User: The target is a bacterial TfoX N-terminal domain-containing protein, and the binder is an 88-residue minibinder.

Target: MGHQDFAAIVLDRLLPLGEVGARAMFGCRGLYCDGTFFGIVQGERLYLKTDPATRPAYERRGMGPFRPNARQTIASFYEVPADVLTRDDELLAWAHAAVAAQRRLKAAGHRRARQSRPGEVDAER

Starting design: SNMTPAEKEKRARDIFDFAMHMVSLIIDSYLKKNLPGLSDEEKQAIKDRVIKRYKPRIEKIAAELDTAKMEALFESVVKEIDEVLKEQ

Predicted structure:
């Protein structure tokens, strides 16, 4: 398995999730499903979007948040443990939850922005 | 090898889109950790102001396809948040 592209391997296993792809940059890759950013690959590590409901399962396995560099931490993306990475059904379930968490966050932001003035179009974001 | 103008534009857009996500996530994590007493609306306002300052810089660096310069830009995000907070 030498220097196979880990992100490509992960995306191949996630094909049932939807239209998945990666955007490569900065020594890592962002993973997208139908336009929703849900994961990050750095080296041979996969990080997935979490929320308060899903994060405890990562923490119980001793997983930590994504660190893009030595000084910064992305607290909402957590490393996927090896036992999940080796099982297609588990990986798919956790990735599906990551996409759902990101979509709920985006939907909640829209509701808050429109709460006082329904129908108003958002400015550039 | 020679990139077509269309291929170069797509790569620049991909670099730009991912960089915008990274800046957004760095800001969210910093505000949650360091200013937990702010409301979600207040955090969003600070985030929008920081992103507004970073967006043209990210656009320029992405158009240059300069991913190393982009990584250096990410390391400065905390200082920019502090500058925005001083102006409040």
């Amino acid at each position: 398995m030498g220097h196979q592209d880990f992100a490509a391997i992960v995306l191949d296993r996630l094909l049932p999730l939807g239209e998945v792809g990666a955007r490569a940059m900065f020594g890592c890759r962002g993973l997208y499903c139908d336009g929703t950013f849900f994961g990050i690959v750095q080296g041979e590590r996969l990080y997935l979007k979490t929320d308060p409901a899903t994060r405890p399962a990562y923490e119980r396995r001793g997983m930590g948040p994504f660190r893009p560099n030595a000084r910064q931490t992305i607290a909402s993306f957590y490393e996927v443990p090896a036992d999940v990475l080796t099982r297609d059904d588990e990986l798919l379930a956790w990735a599906h939850a990551a996409v759902a968490a990101q979509r709920r966050l985006k939907a909640a932001g829209h509701r808050r922005a429109r709460q006082s003035r329904p129908g108003e179009v958002d400015a550039e974001r | 090898s020679n990139m077509t103008p269309a291929e170069k534009e797509k790569r620049a857009r991909d670099i730009f889109d991912f960089a915008m996500h990274m800046v957004s996530l760095i800001i969210d994590s910093y505000l949650k950790k360091n200013l937990p007493g702010l409301s979600d609306e207040e955090k969003q306002a600070i985030k929008d102001r920081v992103i507004k300052r970073y967006k043209p810089r990210i656009e320029k660096i992405a158009a240059e396809l300069d991913t190393a310069k982009m990584e250096a830009l990410f390391e400065s995000v905390v200082k920019e948040i502090d500058e925005v907070l001083k102006e409040q």

How does the binder sit on the target?

Advisor: Mainly through helix 1. Binder F18 lies against the target's M25, F26, C28, G30 and F37, while binder D17 forms a salt bridge with target R23 and binder H21 hydrogen-bonds to target Y32. Further along, binder L25 meets target F37, I74 and F77. Helix 3 adds binder T67, M70, E71 and F74, gathered around target F26. All structures and binding effects here come from computation, not from measurement.

User: Each candidate is compared with the reference, meaning the best design so far, and every mutation is in the binder. Does H21D improve binding?

Advisor: Yes, a large predicted improvement. Like histidine, the aspartate in helix 1 hydrogen-bonds to target Y32 and touches target F37. Nearby, binder F18 trades target F26 for R23, and binder A19 and T67 reach target M25. A carboxylate may be a stronger acceptor for the tyrosine's hydroxyl. This candidate becomes the reference.

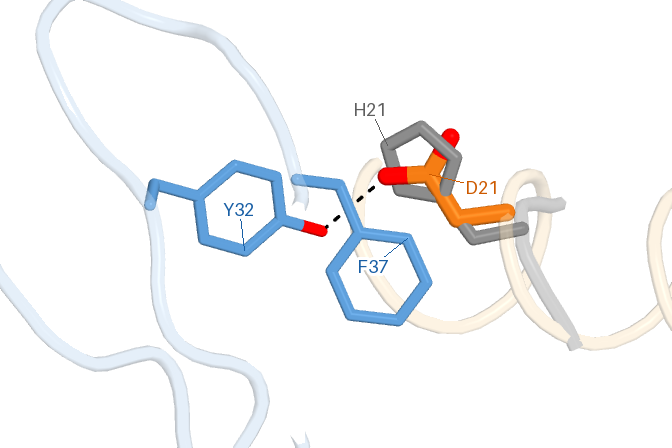
H21D beside target Y32 and F37, with the old side chain in gray, the new one in orange and target residues in blue. Only one of the repeated predictions is pictured each time, with dashes for its possible hydrogen bonds; the discussion ignores those that don't recur across predictions.

User: I'm deciding whether to order A19E. Does it bind better or worse than the reference?

Advisor: Neither, it is predicted to be about the same. Alanine touches target M25, whereas glutamate reaches target F26, and binder I15 picks up M25. This part of helix 1 appears to have room for a longer side chain, with contacts simply reshuffled. The reference stays.

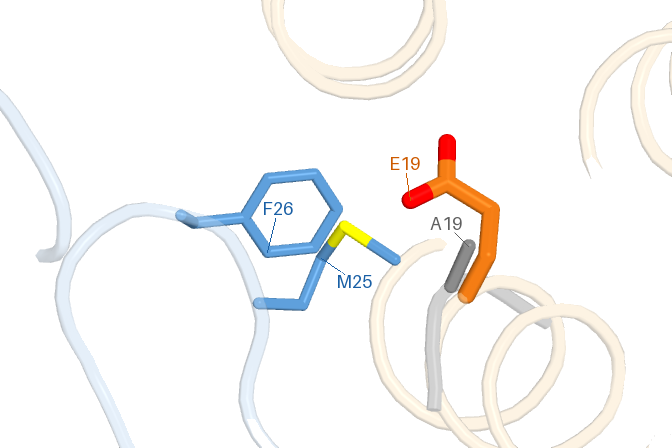
A19E with target M25 and F26.

User: Would F18A disrupt binding?

Advisor: Yes, predicted binding is severely disrupted. The phenylalanine spans target R23, M25, C28, R29, G30 and F37. Alanine keeps only M25, the binder shifts position, and several other binder residues lose their hold on M25. A methyl group presumably cannot fill the space the ring occupies, so F18 is kept.

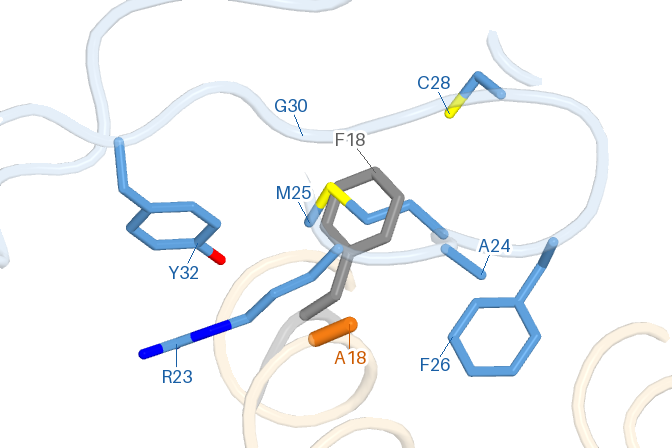
F18A among target R23, M25, C28 and G30.

User: Evaluate the effect of E41S on affinity.

Advisor: There is no discernible effect on predicted affinity. Position 41 is in helix 2, and neither glutamate nor serine makes a lasting contact with the target. Some contacts with target M25 and F26 lapse elsewhere, at no evident cost. The mutation is left out.

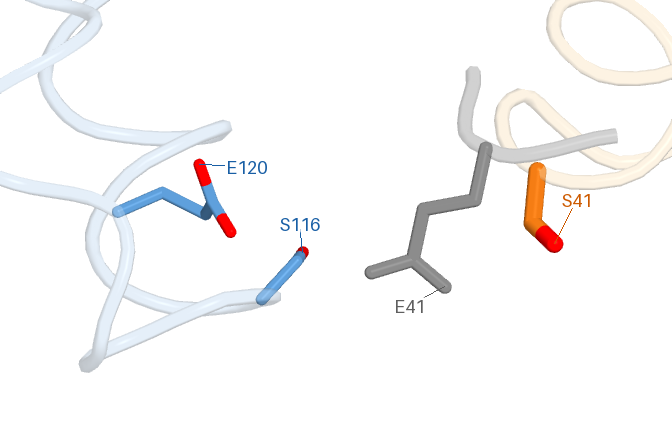
E41S with target S116 and E120.

User: Is D21N an improvement?

Advisor: No, a large predicted regression. Asparagine still hydrogen-bonds to target Y32 and touches target F37, so its own contacts don't explain the drop. Binder F18 does swing back from target R23 to F26. Since aspartate far outperforms both histidine and the similarly shaped asparagine, its negative charge probably matters. D21 stays.

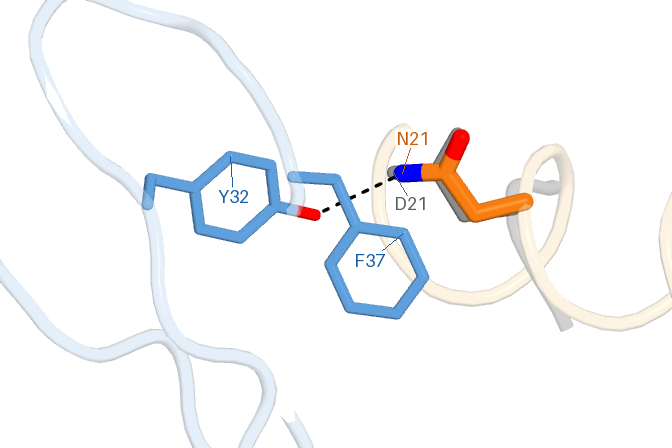
D21N beside target Y32 and F37.

User: If I were ordering F18Y, should I expect better or worse binding?

Advisor: Much worse; predicted binding drops sharply. Tyrosine adds just a hydroxyl, yet of the phenylalanine's partners it retains only target M25, and binder A19, T67 and M70 lose contact with that residue. The site likely has no room for a polar tip against the target's strands. The reference is unchanged.

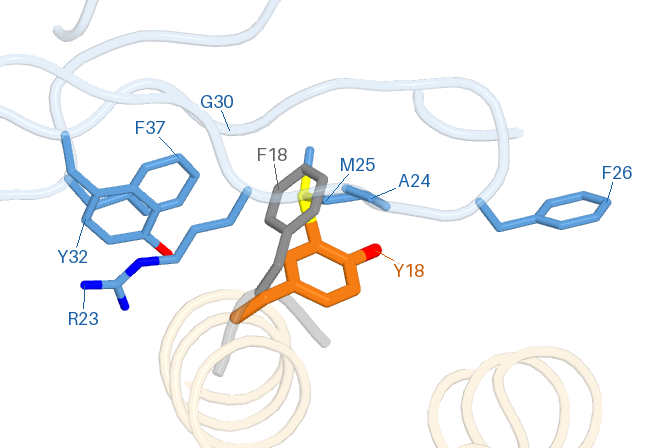
F18Y among target R23, M25, G30 and F37.

User: Would F18R disrupt binding?

Advisor: Yes, the modelled disruption is large. Arginine hydrogen-bonds to target Y32, but it gives up target C28, R29, G30 and F37 and brings a positive charge close to target R23. The binder moves, and its D14 and D17 both lose R23. Repulsion and the loss of nonpolar packing plausibly outweigh the new bond, and F18 remains.

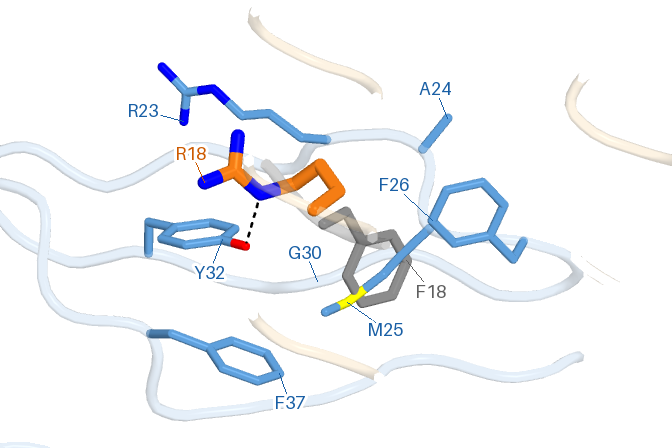
F18R among target R23, M25, F26 and Y32.

User: What does L25E do to affinity?

Advisor: Predicted affinity increases. Glutamate preserves the leucine's contacts with target F37, I74 and F77, then adds a salt bridge with target K49 and hydrogen bonds to target S76 and Q102. This helix 1 site looks hydrophobic but has polar groups within reach, so glutamate seems to satisfy both, with its carbon stem and its charged end. The candidate is the new reference.

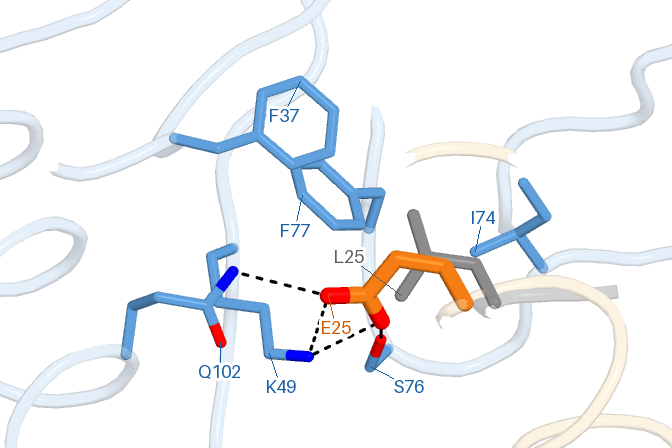
L25E surrounded by target F37, K49, I74, S76, F77 and Q102.

User: Does D17I represent an improvement?

Advisor: Yes, a predicted improvement. The aspartate's salt bridge with target R23 disappears, but isoleucine still rests against that arginine and also reaches target Y32. An exposed salt bridge often gains little because water competes for both charges, so covering the arginine's stem and the tyrosine's ring may be worth more. D17I joins the reference.

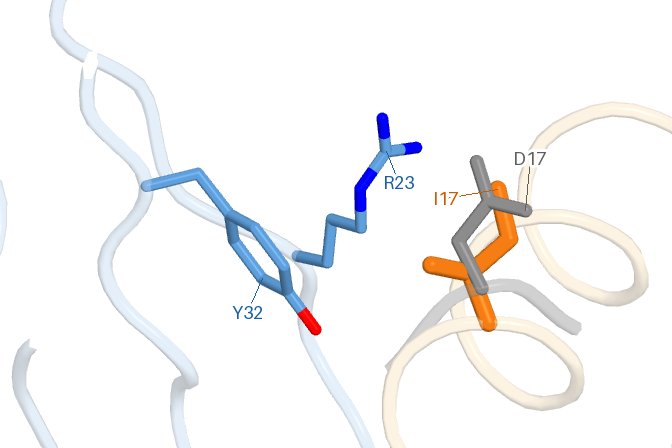
D17I with target R23 and Y32.

User: I'm considering ordering D40E. Better or worse than the reference?

Advisor: Neither, the prediction is about level. In the reference, this helix 2 aspartate forms a salt bridge with target R112. Glutamate still touches R112 but without the bridge, which suggests that the pairing contributes little. D40 is retained.

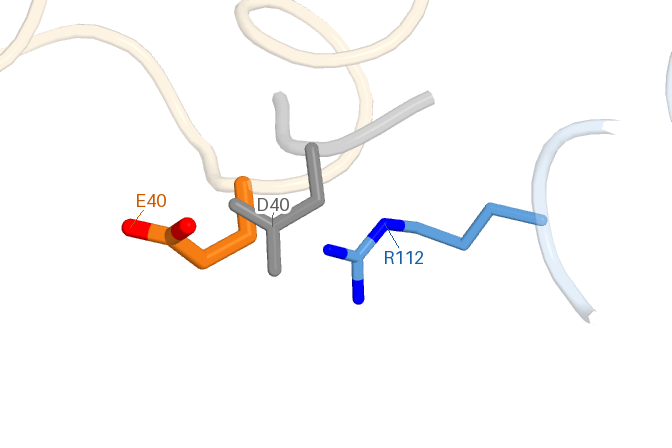
D40E beside target R112.

User: Would D66N disrupt binding?

Advisor: No, predicted binding looks undisturbed. This loop aspartate only grazes target F26, and asparagine has no persistent partner. A salt bridge appears between binder E75 and target R71, with no apparent benefit. The mutation is not carried forward.

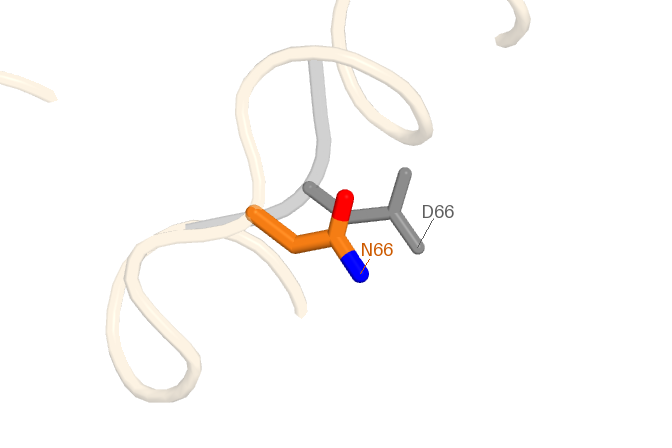
Close-up of D66N, with no target residue near enough to be drawn.

User: Evaluate the effect of K32L on affinity.

Advisor: Computed affinity is essentially unchanged. The helix 1 lysine sits near target R55, another positive charge. Leucine removes that pairing but makes no regular contact of its own. The repulsion is probably weak at this edge of the interface, and the reference keeps K32.

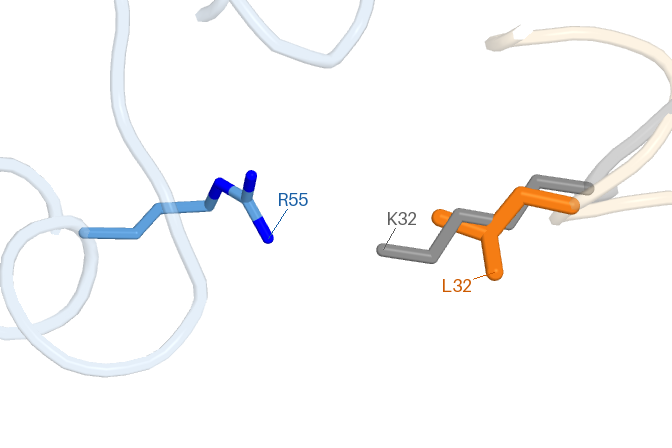
K32L near target R55.

User: Do T67D, F74I and V78N together improve binding?

Advisor: Yes, the combination is a predicted improvement. All are in helix 3. Binder D67 touches target F26 as threonine does. Binder I74 keeps the phenylalanine's contact with target M25 and its backbone hydrogen bond to target Q72, and adds target F26. Binder N78 brushes target R71 and Q72, where valine brushes only Q72.

Meanwhile, binder M22 moves from target F66 and I74 to M25, and binder S29 loses its hydrogen bond to the backbone of target T73. A closer fit around target M25 and F26 may explain the gain, but no single mutation can be credited. All three enter the reference.

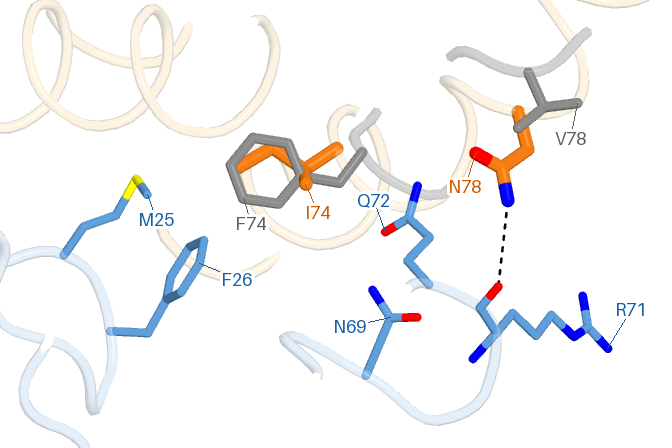
F74I and V78N with target M25, F26, N69, R71 and Q72.

User: Should I expect better or worse binding if I order E71D?

Advisor: Neither, it is computed to be about the same. The helix 3 glutamate lies against target F26, which the shorter aspartate scarcely reaches, and binder M70 also loses that contact. Binder D67 and I74 still meet the ring, which may be enough. E71 stays.

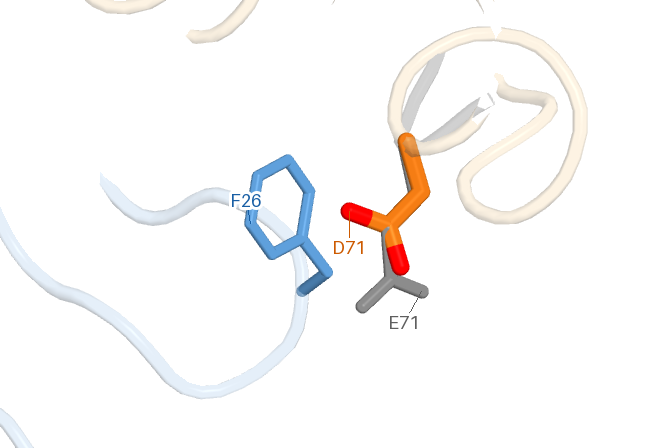
E71D beside target F26.

User: Would F18L disrupt binding?

Advisor: No, binding looks undisturbed in the prediction. Leucine holds on to target R23, M25, G30 and F37, giving up only C28 and R29. Alanine, tyrosine and arginine all lose G30 and F37, though on an earlier reference. The site therefore seems to need a bulky, fully nonpolar side chain, not necessarily an aromatic one. With no gain, the reference keeps F18.

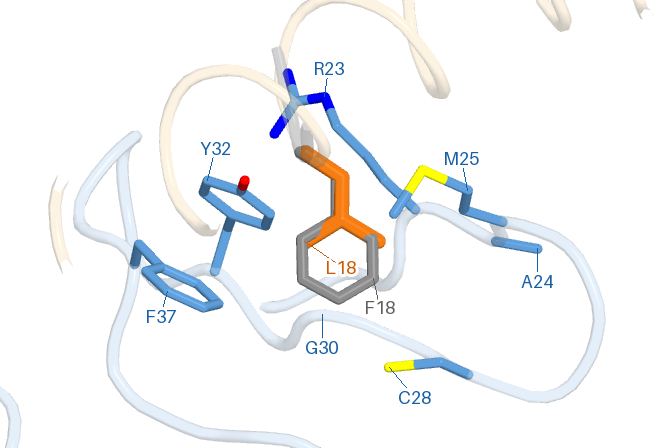
F18L among target R23, M25, G30 and F37.

User: How does A19P affect affinity?

Advisor: Predicted affinity decreases. Proline touches target M25 as alanine does, but binder D14 loses target R23 and binder I15 loses target M25, while binder M22 and S29 regain earlier contacts. Glutamate is tolerated here, so size is an unlikely cause. Proline lacks the backbone hydrogen a helix needs and may distort helix 1. It is not adopted.

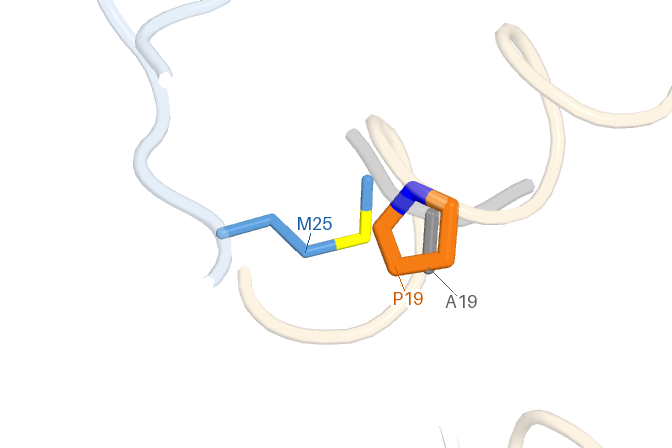
A19P beside target M25.

User: Is V77L an improvement?

Advisor: No, predicted binding is neither better nor worse. Valine and leucine at this helix 3 position both just skim target Q72, so the extra carbon apparently finds nothing useful to cover. The reference stands.

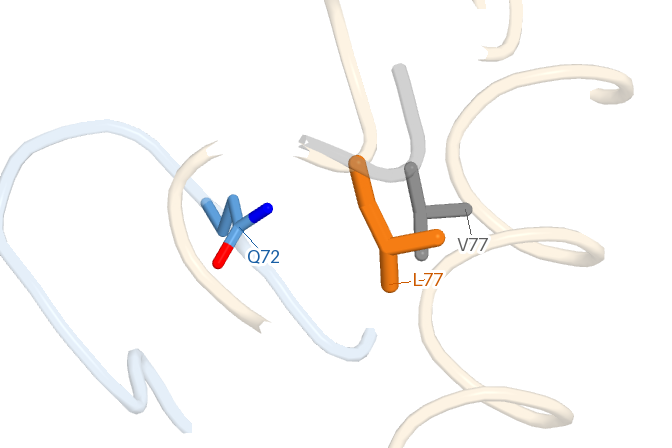
V77L near target Q72.

User: What about ordering D40E on the current reference, with its altered helix 3? Better or worse?

Advisor: Neither, predicted binding is again about the same. This time both aspartate and glutamate touch target R112 without a salt bridge. Side-chain length seems unimportant at this peripheral contact, and D40 stays.

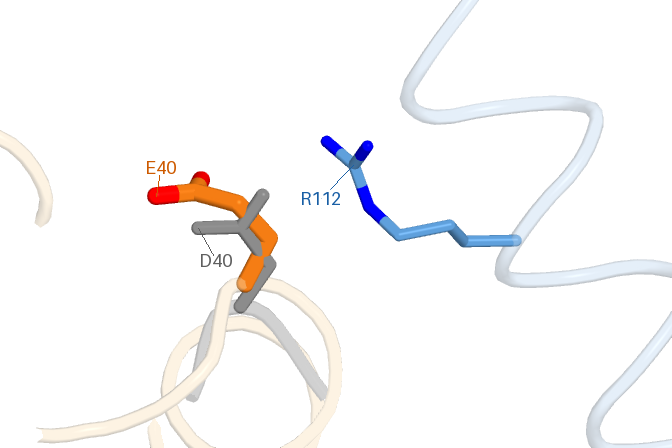
D40E on the current reference, beside target R112.

User: Which design is best overall?

Advisor: The one carrying D17I, H21D, L25E, T67D, F74I and V78N. It is predicted to bind far better than the starting design, and its interface is modelled with confidence, though real binding remains unknown.

Final design: SNMTPAEKEKRARDIFIFAMDMVSEIIDSYLKKNLPGLSDEEKQAIKDRVIKRYKPRIEKIAAELDDAKMEALIESVNKEIDEVLKEQ

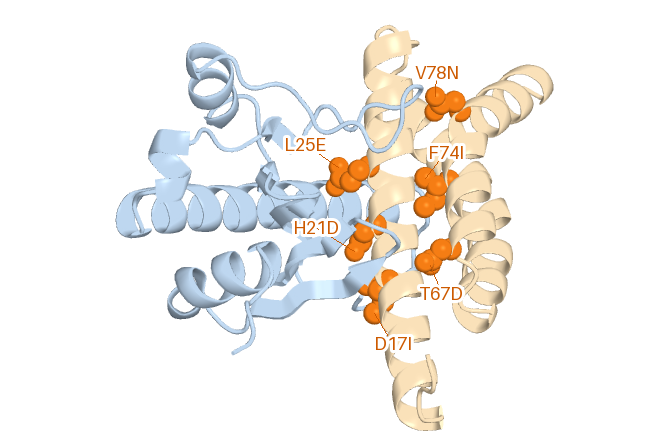
The whole final complex, with the target in pale blue, the binder in pale orange and the side chains that differ from the start as orange spheres.

User: What does this target want from a binder?

Advisor: The predictions favor an interface carried by binder positions 17, 18, 21 and 25 in helix 1. Position 18 needs a bulky nonpolar side chain, phenylalanine or leucine, against target M25, G30 and F37. Position 21 prefers aspartate facing target Y32. Position 25 suits glutamate, which lies along the hydrophobic patch and reaches target K49, S76 and Q102. At position 17, isoleucine against target R23 and Y32 is favored over a salt-bridging aspartate. In helix 3, binder D67, I74 and N78 are favored as a set, with the first two meeting target F26.

The predictions argue against a tiny, polar-tipped or positive side chain at binder position 18, histidine or asparagine at 21, and proline at 19. The mutations tried at binder positions 32, 40, 41, 66, 71 and 77 make little predicted difference.